Side-chain changes in a minibinder designed against a bacterial phosphatase

The target is a bacterial phosphatase, or possibly one domain of it, with the sequence: MRQIDGDLVAMARRGDLDVIVHGCNCFHAMGAGIAAQIARAFPQAVVADRATAFGARSKLGKISTATHGPCTIVNAYTQFHWSGTPPLVDLVALKDAFDRIAQQFPNQRIGYPKIGAGLAGGHWPDIAPIIDTSLAGLDHCLVTLPPALKDHA

The starting minibinder has the sequence: MKKEEFAEELVELYNELRGSGLGIKAAMKEAKKALKKIKKKYKKDIDKDDIDKAIESFLESLEFYLELN

Predicted structure:
């Protein structure tokens, strides 16, 4: 897995990535972590999420999409519940969502955060190989903020 | 599990209200009334912050849906 230092939202706005991915719950809640940043920057991603069925388990492993200029924002349904006792991430759903992303965006520059490992409480060493396998042969990267940039509110 | 029961009640209420034919003001009033009862029913079994986050999401999502349709 290739890793770069950066701000995923800023990179999407600049056109440094063609597709950005973030993890979503099935209850239309985008109020915390990277999802809150995406909701503020790309309100069309919230619209796309809210167009899906509220609380439907059948969304697990699927995606919804919105656009910002040439960039696609992907809502990946990688957890059912909106909050609660970690881990919230569903690894089967995560795999299925990234397999769909690989099929839909085979020639695109794909960026993502540590999906499932933040507030969802998943173990990144278990998640990273799944993403690497699903996106094998594609142009994809993990985007993380360096510690110095995290201090600039 | 109590959290699964709570989630099912939210989904059932959401689908009932989106299909009710009520105007936005009336539907949101009924949503708030029903959600207050649901919150009281589950507050001893589910963390308050989890309940409040779900209710906030429910209300925002329902209002958004009704404004579009």
């Amino acid at each position: 897995m290739r890793q770069i230092d950066g701000d995923l939202v800023a990179m999407a706005r600049r056109g440094d990535l063609d597709v950005i991915v973030h993890g979503c719950n099935c209850f239309h809640a985008m109020g915390a972590g990277i999802a809150a940043q995406i909701a503020r920057a790309f309100p069309q991603a919230v619209v796309a999420d809210r167009a899906t069925a509220f609380g439907a388990r059948s969304k697990l492993g699927k995606i919804s999409t919105a656009t910002h200029g040439p960039c696609t924002i992907v809502n990946a349904y990688t957890q059912f519940h909106w909050s609660g006792t970690p881990p919230l991430v569903d690894l089967v759903a995560l795999k299925d969502a990234f397999d769909r992303i690989a099929q839909q965006f085979p020639n695109q520059r794909i960026g993502y955060p540590k999906i499932g490992a933040g507030l969802a409480g998943g173990h990144w060493p278990d998640i990273a190989p799944i993403i690497d396998t699903s996106l094998a042969g594609l142009d994809h990267c993990l985007v993380t903020l360096p510690p110095a940039l995290k201090d600039h509110a | 599990m109590k959290k699964e029961e709570f989630a099912e009640e939210l989904v059932e209420l959401y689908n009932e209200l989106r299909g009710s034919g009520l105007g936005i003001k009336a539907a949101m009033k009924e949503a708030k009334k029903a959600l207050k009862k649901i919150k009281k029913k589950y507050k001893k079994d589910i963390d308050k912050d989890d309940i409040d986050k779900a209710i906030e999401s429910f209300l925002e999502s329902l209002e958004f849906y009704l404004e579009l349709n």

Every structure here is computed, and every statement about binding rests on a prediction rather than a measurement.

The first candidate combines A7L and Y14H in the binder's first helix, where Ala7 rests against the target's Phe27 and Tyr14 against its Phe54. The variant's predicted grip on the target is looser than before. Both new residues keep those partners, and Leu7 also reaches the target's His81. However, the binder's Lys3 and Phe6 leave the target's Trp82, and its Glu4 loses a hydrogen bond to His81. Fresh contacts elsewhere apparently fail to compensate, though neither change can be blamed individually.

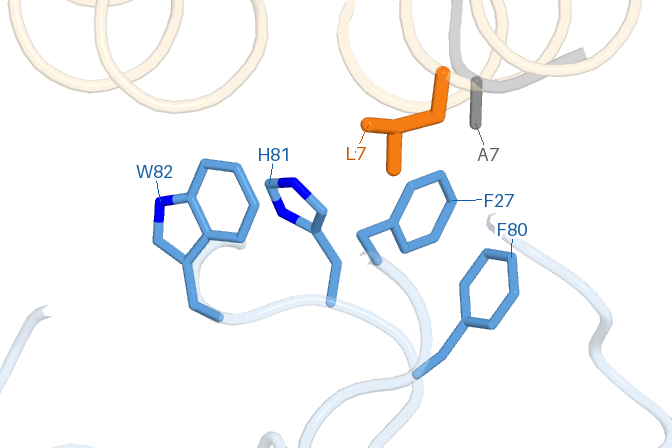
A7L beside the target's Phe27, Phe80, His81 and Trp82, with the old side chain gray, the new one orange and target residues blue. The close-ups each come from a single predicted structure, whose polar contacts are dashed; some don't hold up in repeat predictions, and the text doesn't count them.

E4Y replaces the binder's Glu4, which forms a salt bridge with the target's Arg57 and a hydrogen bond with its His81. On this prediction, the change would make binding much weaker. The variant has no reliable placement on the target, so its contacts cannot be read. Losing the negative charge and adding a bulky ring are both plausible causes.

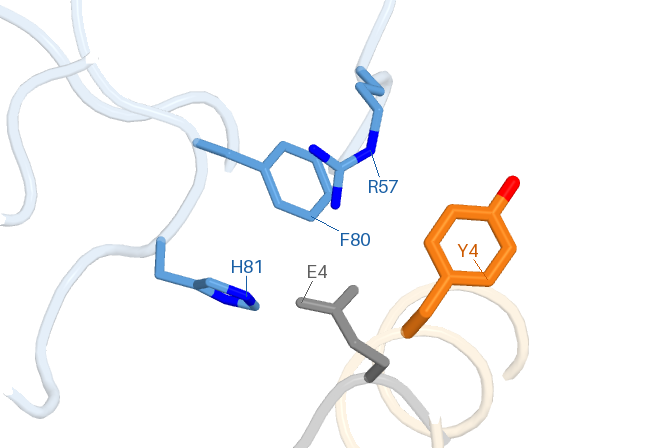
E4Y with the target's Arg57, Phe80 and His81.

K3F alters the binder's Lys3, which lies along the target's His81 and Trp82 and hydrogen-bonds to the backbone of Ser83. The computed binding outcome, relative to the parent sequence, is a large loss. Phe3 touches His81 and Ser83 but misses Trp82. The binder's Lys53 gains contact with that tryptophan, but Phe6 loses it, Asp50 gives up its backbone hydrogen bond to it, and Glu4 no longer bonds to His81. In this setting, the ring seems to unsettle the fit around Trp82.

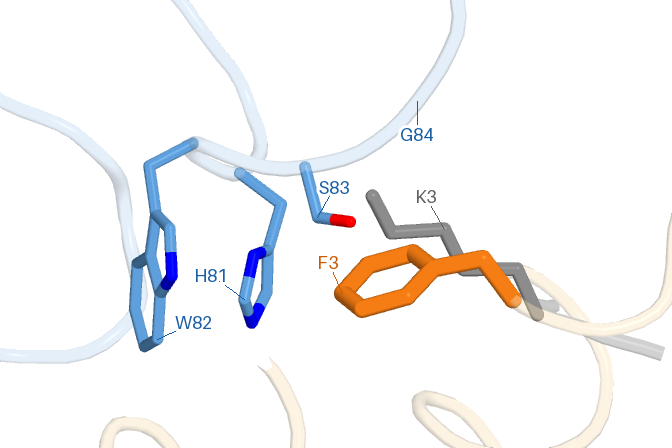
K3F with the target's His81, Trp82, Ser83 and Gly84.

A7L is next made alone, enlarging the binder alanine that meets the target's Phe27. The modelled grip is looser than that of the parent sequence. Leu7 again extends to the target's His81, while the binder's Lys3 leaves Trp82 and its Glu4 loses both the salt bridge and the hydrogen bond. Leucine is thus unfavorable even without Y14H, probably because its bulk displaces neighboring contacts.

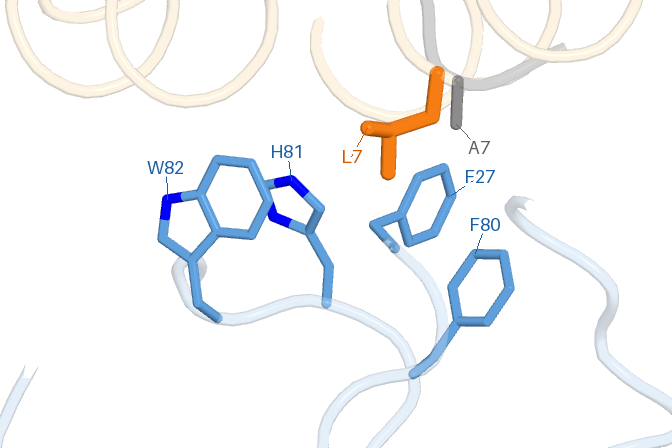
A7L with the target's Phe27, Phe80, His81 and Trp82.

E4A trims the binder's Glu4 to a methyl group, removing the carboxylate that engages the target's Arg57 and His81. Binding is predicted to be much weaker, and no dependable bound arrangement emerges. Since a small replacement fails as a large one does, the loss of glutamate itself is a likelier explanation than crowding.

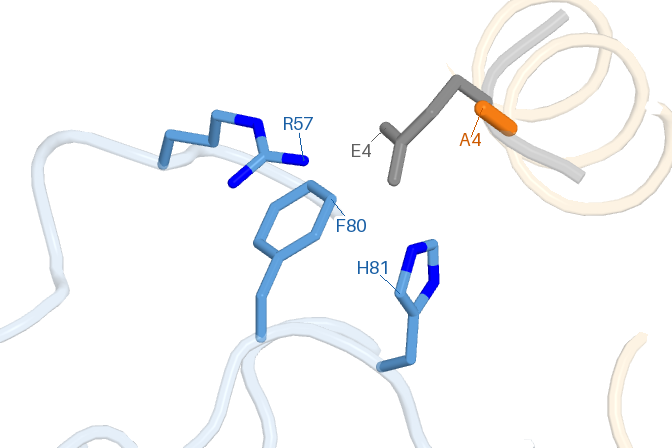
E4A with the target's Arg57, Phe80 and His81.

Another candidate joins K3Y, E4Y and A7V. These binder positions contact the target's His81 to Ser83, its Arg57 and His81, and its Phe27, respectively. Against the parent sequence, the predicted result is a large loss, with the binder's position left uncertain. E4Y is damaging enough alone to account for this, so little can be inferred about the other changes.

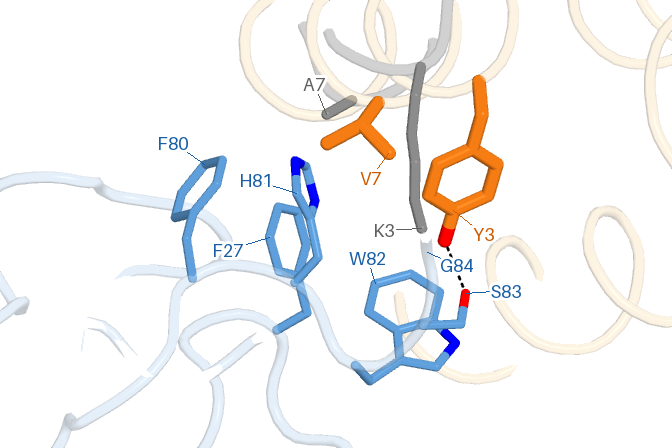
K3Y and A7V with the target's Phe27 and its residues Phe80 to Gly84.

K3L, L10Y and F64Y span both contacting helices. The binder's Lys3 lies on the target's His81 to Ser83, Leu10 only grazes Phe54, and Phe64, in the third helix, rests on Val47 and Arg50. This variant's computed grip is far looser than before. It adopts no trustworthy pose, leaving no contacts to show whether the lost lysine or either tyrosine is responsible.

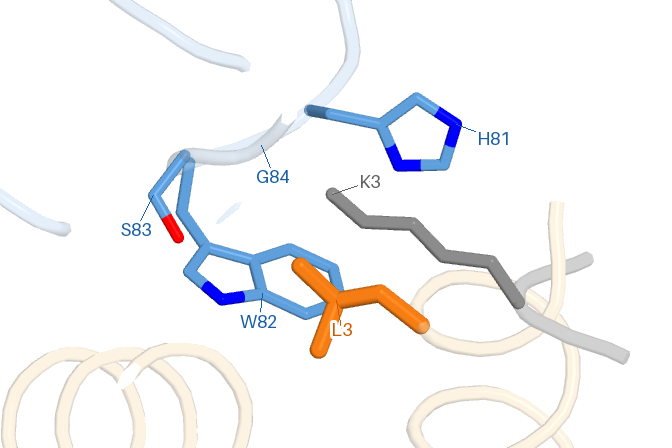
K3L with the target's His81, Trp82, Ser83 and Gly84, the variant being superimposed on the earlier design's pose.

A7E puts a charge where the binder's Ala7 meets the target's Phe27. On this prediction, binding would become much weaker. The complex cannot be modelled with confidence, but a longer side chain that must shed water to sit against an aromatic ring is a likely liability. Together with A7L, this suggests that the position suits something small and nonpolar.

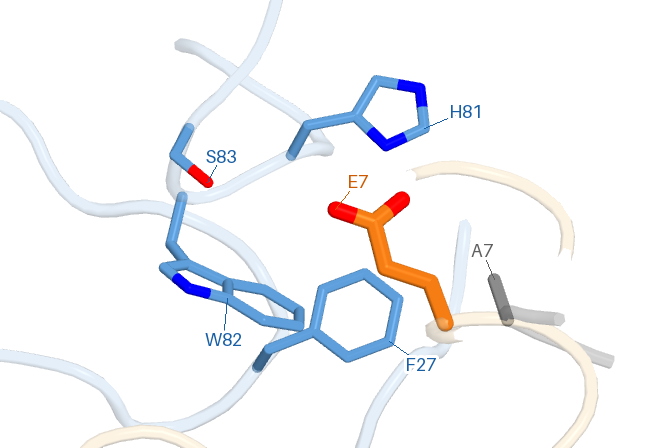
A7E with the target's Phe27, His81, Trp82 and Ser83.

The next candidate combines Y14H, A54G and S57T. The binder's Tyr14 touches the target's Phe54 and its Ala54 touches Trp82, while its Ser57 lies against Ala29 and hydrogen-bonds to the backbone of Phe27 and His28. The predicted outcome is a gain, and all three changes enter the parent sequence. His14 retains Phe54, Gly54 scarcely meets Trp82, and Thr57 extends the backbone bonding to Ala29. The binder's Leu10 now reaches Trp82, and its Ser61 reaches Phe54. Removing the alanine methyl may let the tryptophan settle differently, although no single change can be credited.

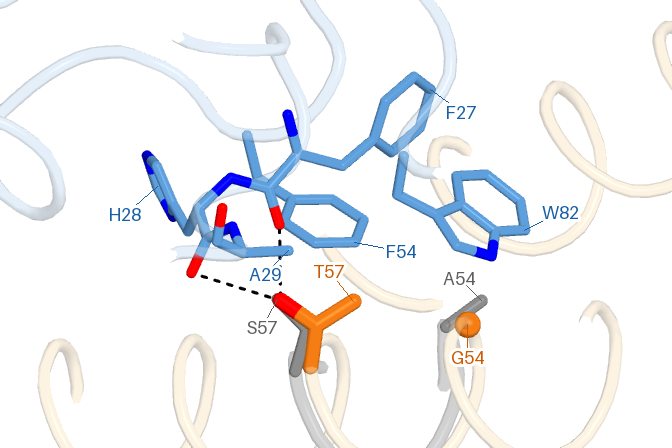
S57T and A54G with the target's Phe27, His28, Ala29, Phe54 and Trp82.

K3F is now made in this parent sequence, where the binder's Lys3 still touches the target's His81 and Trp82 and bonds to the Ser83 backbone. The variant's modelled grip is tighter than before, and the change is kept. Phe3 covers the target's loop from His81 to Gly84, this time including Trp82, and the binder's Leu10 gains Phe54. This broader packing apparently outweighs the hydrogen bonds lost from the binder's Glu4 to His81 and from Thr57 to Phe27 and His28. The reversal from the earlier K3F result shows that the ring depends on the preceding changes, perhaps on room left by Gly54.

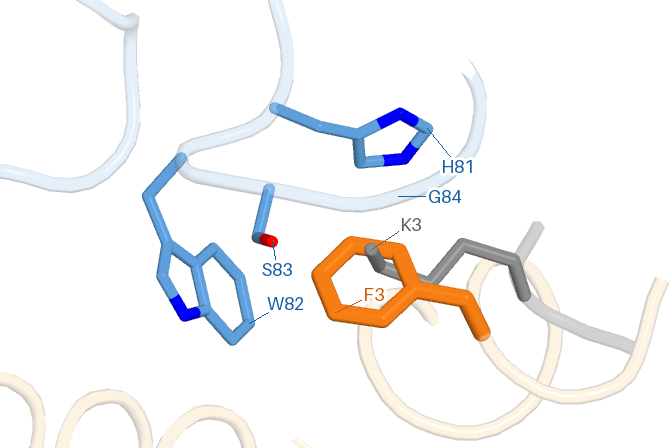
K3F with the target's loop residues His81, Trp82, Ser83 and Gly84.

M1N and K53M follow together. The binder's Met1 has no persistent contact with the target, whereas Lys53, in the third helix, leans on the target's Trp82. The pair is predicted to make binding stronger, and both changes are carried forward. Asn1 likewise has no lasting partner, while Met53 keeps Trp82 and adds Ala29 and Gly31. A flexible, uncharged side chain suits this nonpolar patch, making methionine the likelier contributor, though it is not tested alone.

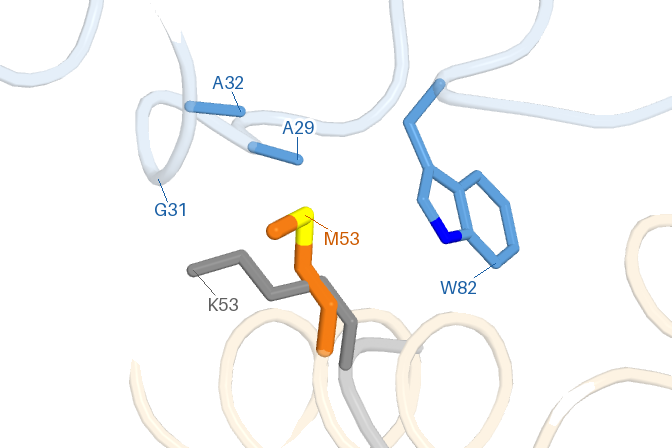
K53M with the target's Ala29, Gly31, Ala32 and Trp82.

F3L, R18Y and E60G alter the binder's Phe3, which covers the target's His81 to Gly84, Arg18, which brushes Phe54, and Glu60, which forms a salt bridge with Arg50. Compared with the parent sequence, the computed outcome is a large loss. Leu3 falls short of Gly84, Tyr18 finds no stable partner, and Gly60 cannot pair with Arg50. The binder's Leu10 also leaves Trp82, and Met53 leaves Gly31. Reduced packing and the missing charge pair may both contribute.

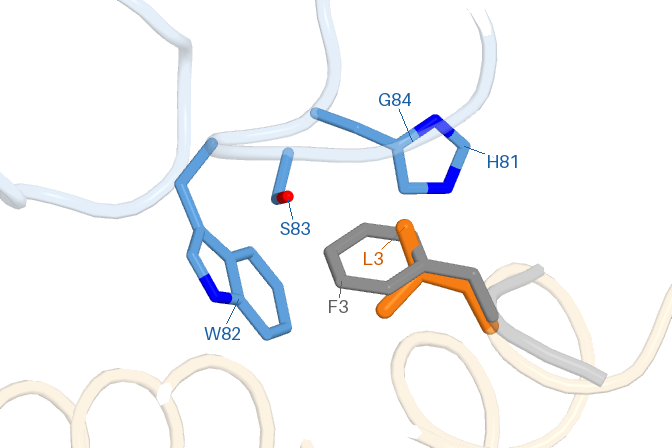
F3L with the target's His81, Trp82, Ser83 and Gly84.

S61P replaces the binder's Ser61, which hydrogen-bonds to the target's His28 and sits against both His28 and Phe54. The predicted grip is far looser than before. Pro61 touches His28 and Arg50 but loses the hydrogen bond and the Phe54 contact. The missing hydroxyl probably matters, and proline may also distort the third helix.

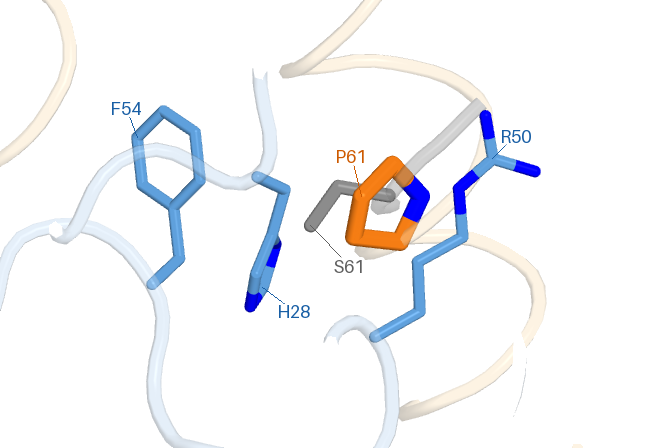
S61P with the target's His28, Arg50 and Phe54.

F3M, H14R and F64V replace three binder rings: Phe3 on the target's His81 to Gly84, His14 on its Phe54, and Phe64 on its Val47, Arg50 and Ala51. On this prediction, binding would be much weaker. No credible pose is obtained. Losing flat packing surfaces across the interface is a reasonable explanation, but their separate roles remain unresolved.

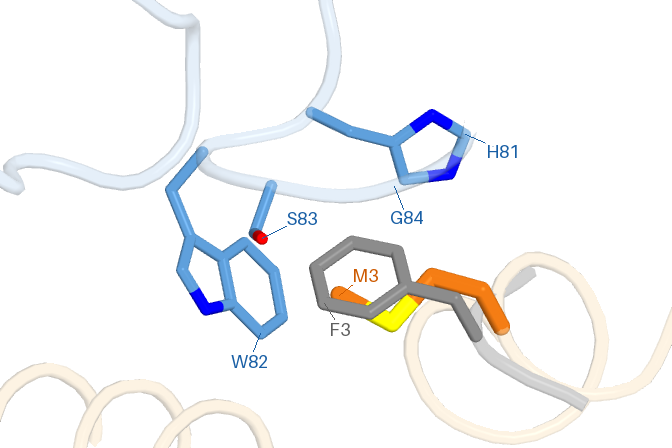
F3M with the target's His81, Trp82, Ser83 and Gly84.

L10Q and S61V change the binder's Leu10, which contacts the target's Phe54 and Trp82, and Ser61, the hydrogen-bond partner of its His28. The modelled result is a large loss against the parent sequence. Gln10 hardly reaches either aromatic residue. Val61 touches His28, Arg50 and Phe54 without the hydrogen bond, and the binder's Phe64 leaves Val47. The pair may fail by exchanging polar and nonpolar character at sites suited to the original arrangement.

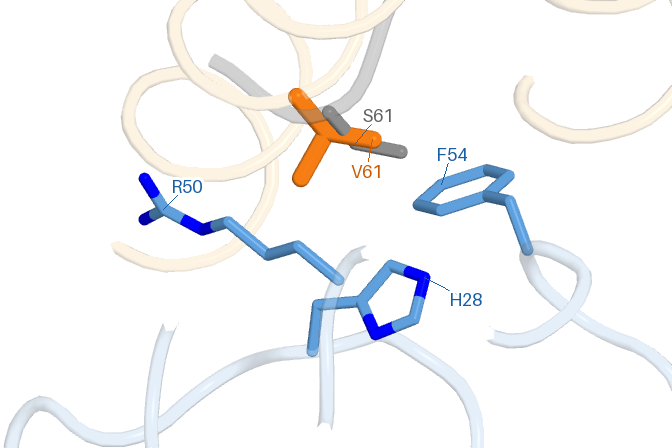
S61V with the target's His28, Arg50 and Phe54.

E4D and A7R shorten the binder's Glu4, now resting on the target's His81, and enlarge Ala7, which meets Phe27 and Trp82. The variant's grip is predicted to be far looser. Asp4 makes only marginal contact with His81, while Arg7 touches Phe27 and His81 but brings its positive charge near the target's Arg57. The binder's Leu10 loses both aromatic partners, and Asp50 stops packing against Ser83. Repulsion and crowding are plausible causes, though the shorter acid may share the blame.

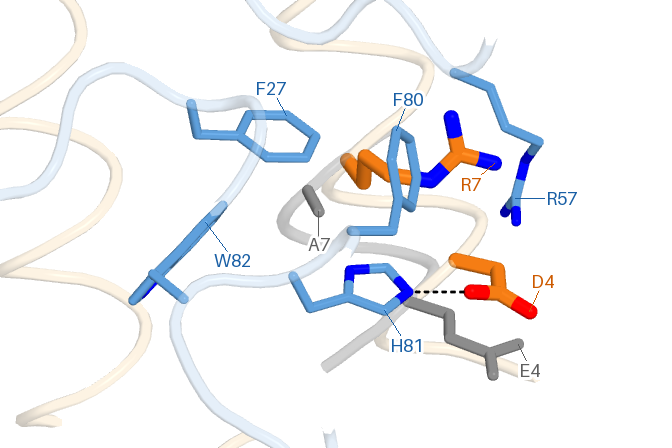
A7R and E4D with the target's Phe27, Arg57, Phe80, His81 and Trp82.

F3L, E60L and S61A replace the binder's ring on the target's His81 to Gly84, its salt bridge to Arg50 and its hydrogen bond to His28. The combination is expected to make binding much weaker. Leu3 retains only Trp82 and Ser83, Leu60 touches Arg50 without pairing charges, and Ala61 keeps only Phe54. The binder's Thr57 regains a bond to the Phe27 backbone, but Leu10 leaves Trp82 and Met53 leaves Gly31. Nonpolar contact seems a poor substitute for the lost polar pairs, although F3L confounds the comparison.

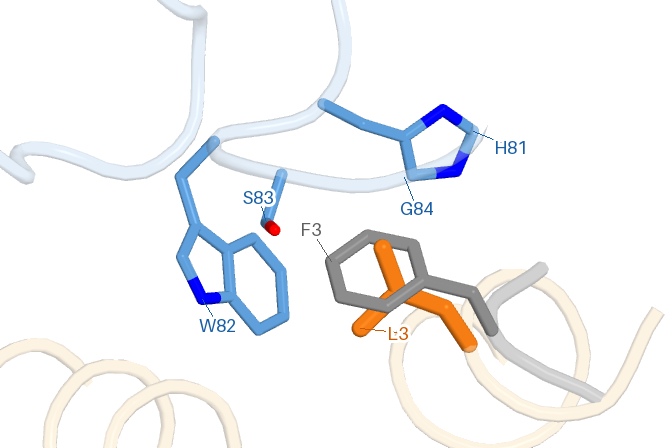
F3L beside the target's His81, Trp82, Ser83 and Gly84.

The best design carries M1N, K3F, Y14H, K53M, A54G and S57T. It is predicted to bind far better than the starting sequence, through a confidently modelled interface. Its sequence is: NKFEEFAEELVELHNELRGSGLGIKAAMKEAKKALKKIKKKYKKDIDKDDIDMGIETFLESLEFYLELN

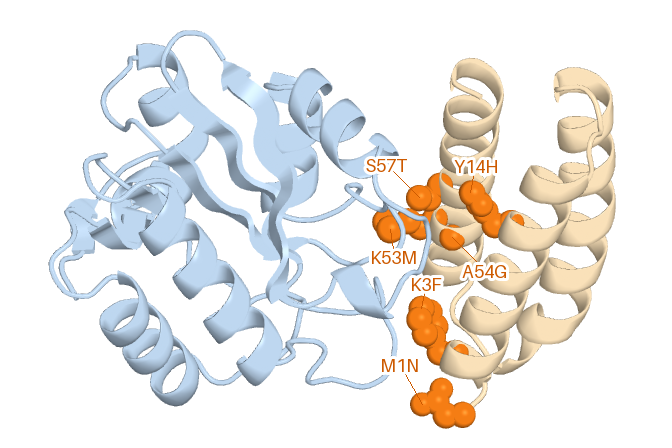
The whole final complex, with the target pale blue, the binder pale orange and side chains that differ from the start as orange spheres.

The predictions favor a binder that surrounds the target's Trp82 with nonpolar side chains, here Phe3, Phe6, Ala7, Leu10 and Met53, while Asp50 hydrogen-bonds to Trp82 and Ser83. Phenylalanine at binder position 3 helps only once His14, Gly54 and Thr57 are present. The binder's Val11 and Thr57 cover the target's Phe27 to Ala29, its Leu10, His14 and Phe58 meet Phe54, and its Phe64 rests on Val47, Arg50 and Ala51.

Around this packing, the predictions favor glutamate at binder position 4 beside the target's His81, a small nonpolar residue at 7, an acid at 60 facing Arg50, and serine at 61 bonding to His28. They disfavor bulk or charge at 7, replacement of Glu4, and proline at 61. Replacing Leu10, Glu60 or Phe64 also appears risky, though that evidence comes only from combined changes.